A minibinder and its mutants against a DJ-1/PfpI domain protein

An arginine on one of the target's helices stood out at this site, a positive charge beside a largely nonpolar surface of helix and strand. The target was a DJ-1/PfpI domain-containing protein from Hyphomicrobiales, and the binder was a 69-residue minibinder. Nothing was measured experimentally: all structures and binding effects were computational predictions.

Target sequence: MRILLMLIPDVEADIAAGTSMLRLELFAGAYYLFHDRGIEVVLASPAGGSPWMGPASPGRENADVAVLRFRKDGPSREELTDTIRLDQAYAEDFDGALCLGSPGSIWRQEHKSPAASLIADFLVAAKPVAIMPSGLDLMPHGTAEGLLISGDSARTPLLAAHALIGVLDGRENRAASNFNE

Starting binder: MREILNNAKLIAEVVEVGDEVHLDVYEKPENASPNDIEGSERVFEKVYPPGSDAPERAVLEARRFFREQ

Predicted structure:
Amino acid sequence: MRILLMLIPDVEADIAAGTSMLRLELFAGAYYLFHDRGIEVVLASPAGGSPWMGPASPGRENADVAVLRFRKDGPSREELTDTIRLDQAYAEDFDGALCLGSPGSIWRQEHKSPAASLIADFLVAAKPVAIMPSGLDLMPHGTAEGLLISGDSARTPLLAAHALIGVLDGRENRAASNFNE
Amino acid sequence: MREILNNAKLIAEVVEVGDEVHLDVYEKPENASPNDIEGSERVFEKVYPPGSDAPERAVLEARRFFREQ
Repeated sequence: MRILLMLIPDVEADIAAGTSMLRLELFAGAYYLFHDRGIEVVLASPAGGSPWMGPASPGRENADVAVLRFRKDGPSREELTDTIRLDQAYAEDFDGALCLGSPGSIWRQEHKSPAASLIADFLVAAKPVAIMPSGLDLMPHGTAEGLLISGDSARTPLLAAHALIGVLDGRENRAASNFNE
Repeated sequence: MREILNNAKLIAEVVEVGDEVHLDVYEKPENASPNDIEGSERVFEKVYPPGSDAPERAVLEARRFFREQ
């Protein structure tokens, strides 16, 4: 199982408005959930390299197990500095995707956004995509067969990651045998 | 908290209301807008009592509606 993790940095307007959605606490939880299950994760960002990521919330920075783990995880921190560009990622190379980032960076650029285009490619290919945050009134029409998972709170990236894993595990079980859930 | 599972045919909504978690699943009319449930028929509903795993159980149950036969 191979998942694309798209990291969409906040734009200056979102930061000024206090609506930052790409925070370390949201990334780390989902990242280790996939990693600890042996799921291959590829990190991508619009420009590649090291995307800007907001710090964990003050109450979470010293108490969140995934954040504490990440701060001590040299190899994973290095991987985060060397993300591929979104225009180097293709939906046919992955089983599903998780997108973390600001709604304004994903949706207000219309269908021309690299992230929005890539998400549409996954959905047309009948592949699941989880998207945080919500911006649902700007999302593509539901004409695609792919499952779209979206949420609006700090807890929803981890729940979306669990849902994505659950959908993908169900597909693998059906493909492998007569296993019933 | 609110989580949506959505494809061309179905929309499922998992919402925390107070201490409870509510799952609703809707069947969309043709050419429905994303997350527009007003024209959709509710085909499943369930309320999960308070518990640390209630959101995960609700999302797990919701995903069953989206599995291919």

Initially, binder R2, I4 and N6 formed backbone hydrogen bonds with target D152, S150 and L148, pairing the binder's first strand with the target. The binder's helix lay alongside, and its E16 formed a salt bridge with that arginine, R155. All mutations were in the binder, and each mutant was compared with the reference, the best design so far.

N7L+A8D underperformed the start in silico. In this binder loop, N7 had only grazed the target, while A8 had rested on target T143 and bonded to the A144 backbone. The mutant could not be placed reliably, and neither mutation could be blamed alone.

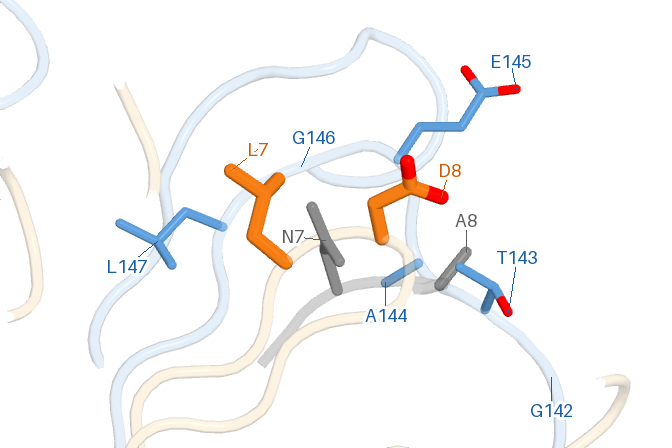
N7L+A8D near target G142 through L147, with old side chains gray, new ones orange and target residues blue. In every panel, a dashed line is a polar contact in that particular model; the discussion ignores those that don't recur across predictions.

E16W+K28L was predicted to be harmful. It removed the charge paired with target R155 and a loop lysine that skimmed target G142. Losing the salt bridge may have mattered, but no dependable pose emerged.

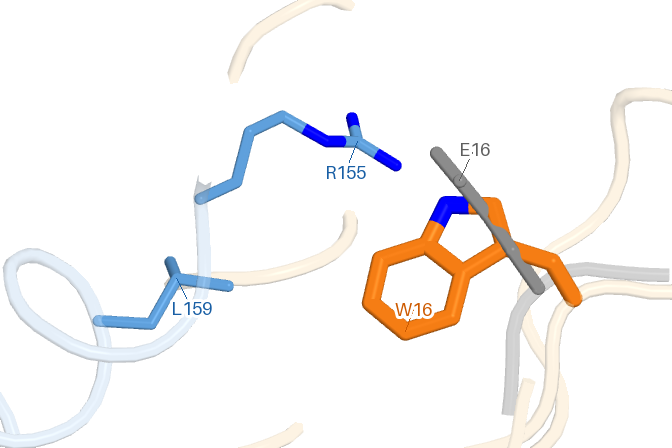
E16W, laid onto the reference pose, near target R155 and L159.

A32P was predicted to diminish binding. This loop alanine had no lasting target contact, and the mutant's placement was uncertain, so contacts did not explain the result.

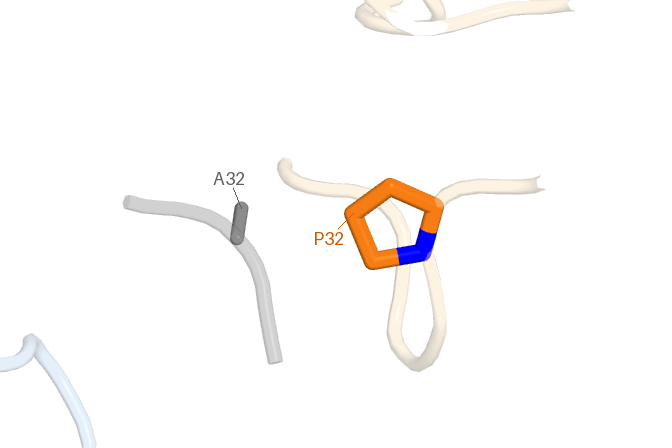
A32P, laid onto the reference pose, with no target residue close enough to draw.

E3F outperformed the start by a wide margin in silico and became the reference. On the first strand, the glutamate had lain against target I149 and L159. Phenylalanine kept both and reached M132, T156 and A160, suggesting that this largely nonpolar patch suited a ring better than a charge. Elsewhere, binder N7 and R63 gained contacts, while A8 and P34 lost theirs.

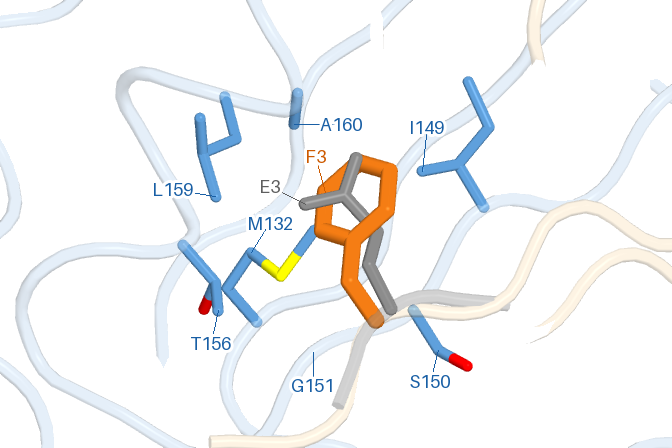
E3F among target M132, I149, T156, L159 and A160.

F3E+E56R was predicted to be very harmful. It removed the ring and replaced a helix glutamate that had hydrogen-bonded to target H162. With no trustworthy pose, losing the ring was a plausible cause, though the arginine's share was unknown.

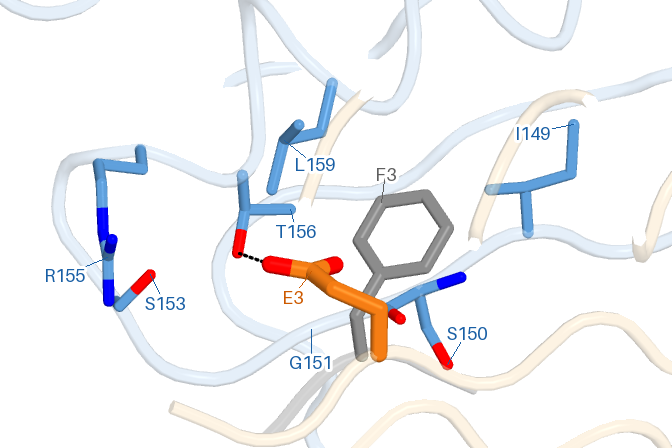
F3E near target I149, T156 and L159.

L5V greatly underperformed in silico. Both side chains met target I149 from the first strand, and binder A8 regained contact with target T143. The contacts did not explain so large a drop, although the shorter valine may have filled the space less well.

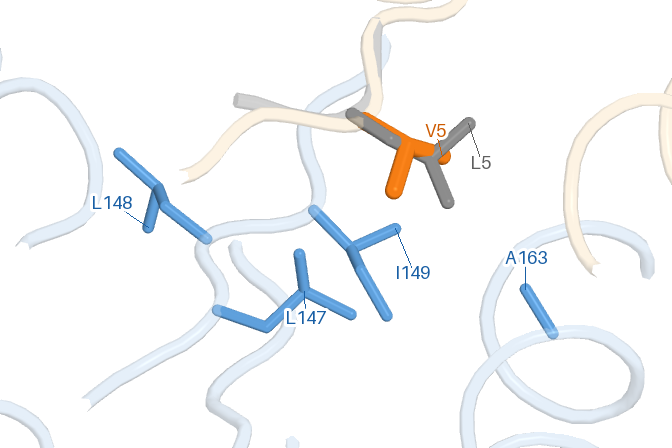
L5V beside target L147, L148, I149 and A163.

F3E+I4T was predicted to diminish binding sharply. Threonine preserved the backbone pairing with target S150. Glutamate touched target L159 and hydrogen-bonded to the A160 backbone, probably a poor exchange for the ring's broad packing, although I4T was never tested alone.

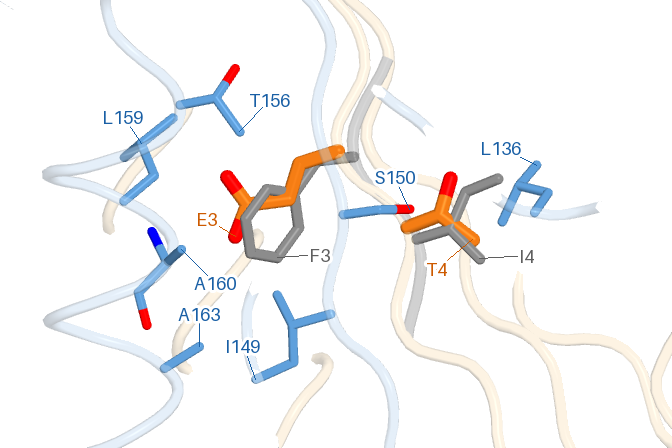
F3E+I4T near target L136, I149, S150, L159 and A160.

I4L+L5A underperformed the reference in silico. Leucine at position 4 kept the bond to target S150 and reached L136, but alanine at position 5 scarcely met target I149. Binder R63 also lost contacts. As with L5V, shortening position 5 may have been costly.

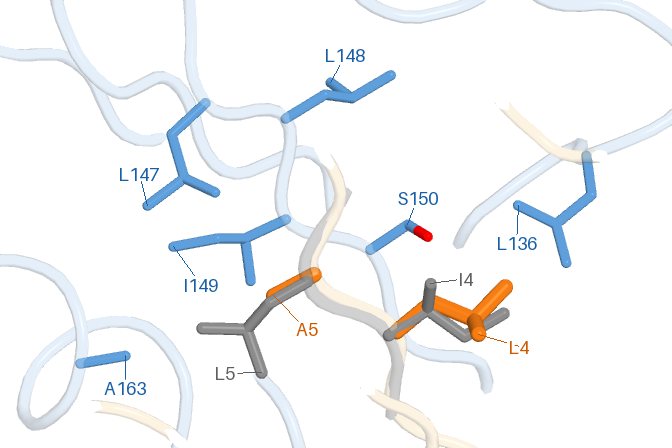
I4L+L5A beside target L136, I149 and S150.

For E16L, the prediction was diminished binding. The second strand lost its salt bridge to target R155, and leucine found no stable partner, suggesting that the charge pair was useful.

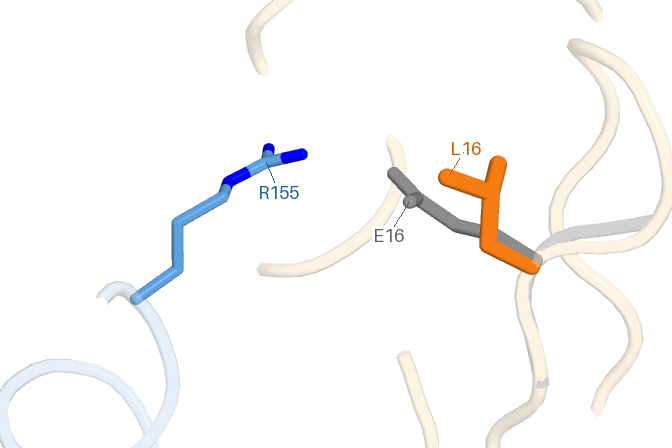
E16L opposite target R155.

N35F was predicted to be harmful. The loop asparagine had only brushed the target, whereas phenylalanine settled against target L136 and L148. Binder E56 meanwhile lost its packing against target H162, but the contacts offered no clear explanation.

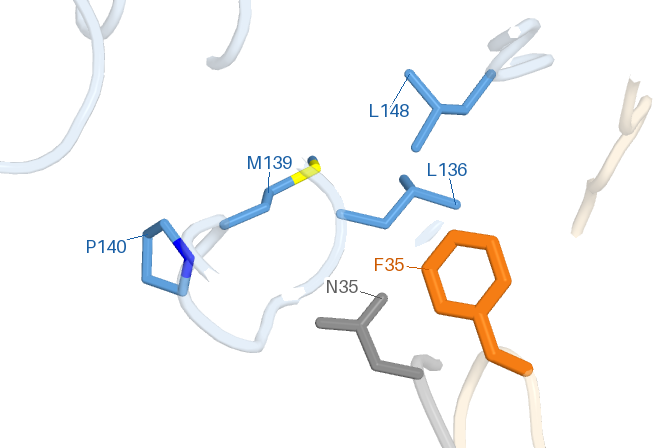
N35F near target L136, M139, P140 and L148.

E16D+F66W underperformed in silico. Aspartate kept the charge but hardly reached target R155, while tryptophan on the helix touched target L147 as phenylalanine had. Binder E56 also shifted from target H162 to L159. The lost salt bridge fitted the E16L result, though the larger ring may have contributed.

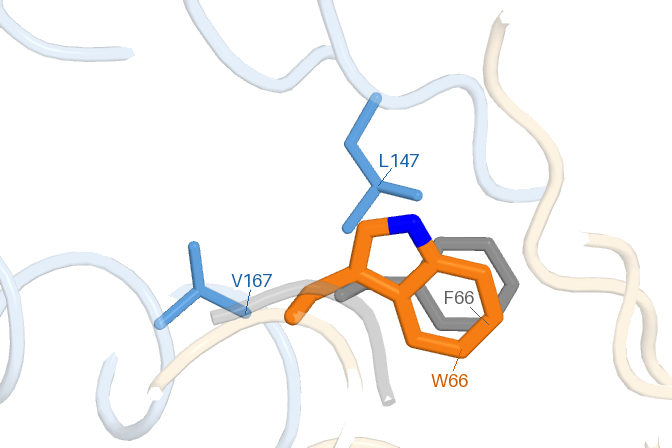
F66W beside target L147 and V167.

N6V+R63V was predicted to boost binding, and both mutations joined the reference. Position 6 kept its backbone pairing with target L148. On the binder helix, V63 gave up arginine's hydrogen bond to the target H162 backbone, retained A163 and G166, and added V167. A compact nonpolar residue plausibly suited that surface, but neither mutation was isolated. Binder I4, P34 and R67 also gained contacts.

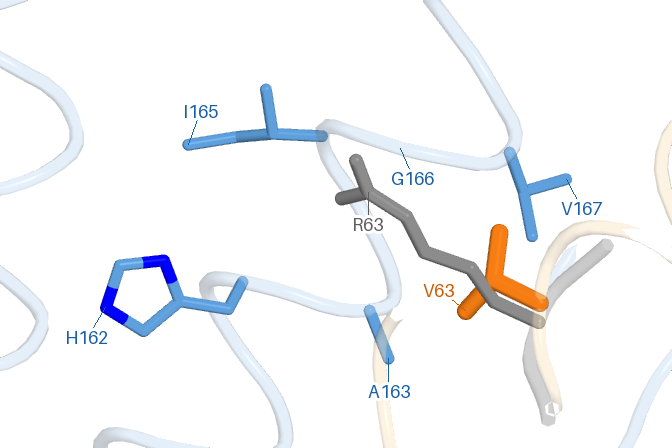
R63V facing target H162, A163, G166 and V167.

Q69L was predicted to be harmless, with no clear gain, and was not kept. The terminal glutamine had no persistent contact, and leucine only skimmed target L147 and R171.

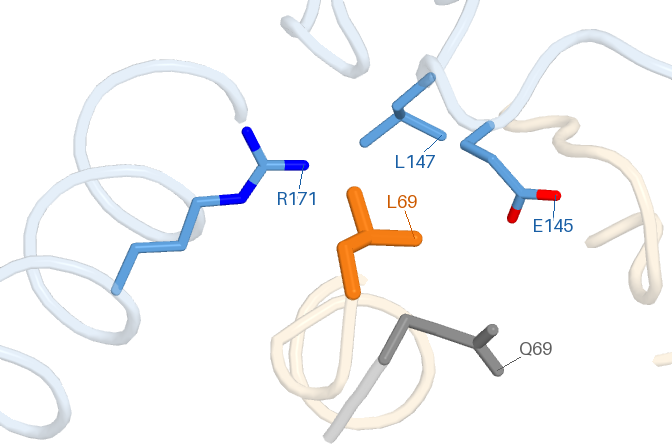
Q69L near target E145, L147 and R171.

E56L+R67V outperformed the reference in silico and replaced it. Leucine lost the hydrogen bond to target H162 but lay against both H162 and L159. Valine stayed on target G170, giving up contact with V167 and a hydrogen bond to R174, while binder L5 lost a contact with target L147. A less charged helix face may have matched the target better, though the credit could not be divided.

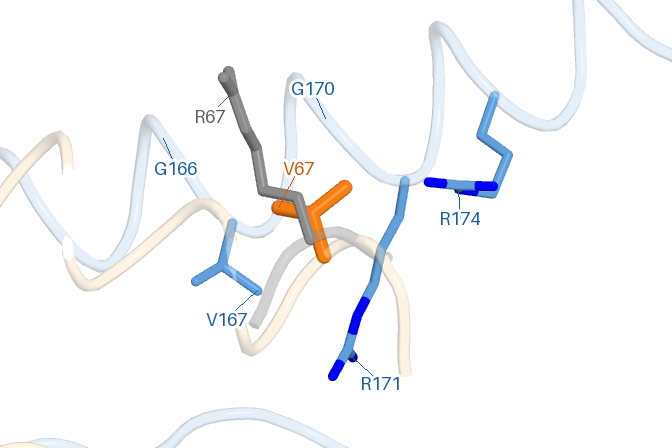
R67V near target V167, G170 and R174.

P34H left predicted binding about the same and was not carried forward. In this reference the loop proline had no sustained contact, and histidine merely grazed target M139 and L148.

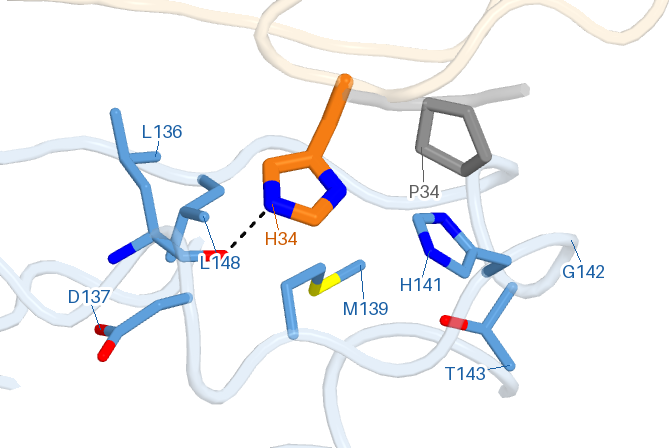
P34H near target M139, H141 and L148.

The best design overall carried E3F+N6V+E56L+R63V+V67's parent mutation, R67V, and far outperformed the start in silico, with a confidently modelled interface.

Final binder: MRFILVNAKLIAEVVEVGDEVHLDVYEKPENASPNDIEGSERVFEKVYPPGSDAPLRAVLEAVRFFVEQ

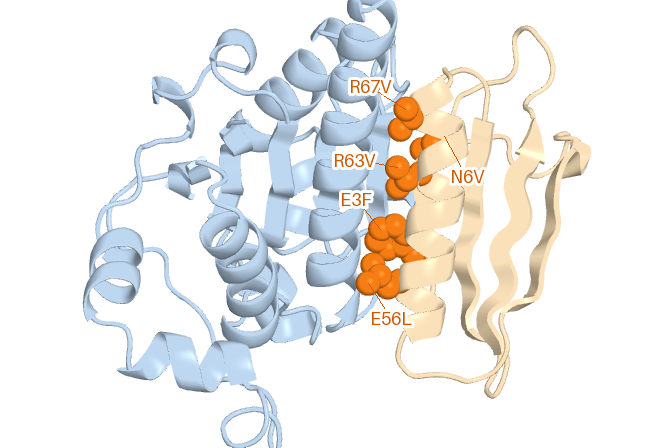
The final complex, with the target pale blue, the binder pale orange and side chains that differ from the start as orange spheres.

The predictions favored a binder whose first strand paired with target D152, S150 and L148 through the backbones of positions 2, 4 and 6. Between these, they favored phenylalanine at position 3, against target I149, T156, L159 and A160, and leucine at position 5, against I149. Position 16 did best as glutamate, apparently needing both charge and length to reach target R155. On the helix, the favored design set aliphatic side chains at 56, 63 and 67 along the target surface from L159 to G170, although these arrived only in paired mutations. The predictions disfavored glutamate at 3, shorter side chains at 5, loss of the salt bridge, and the loop changes A32P, N35F and N7L+A8D.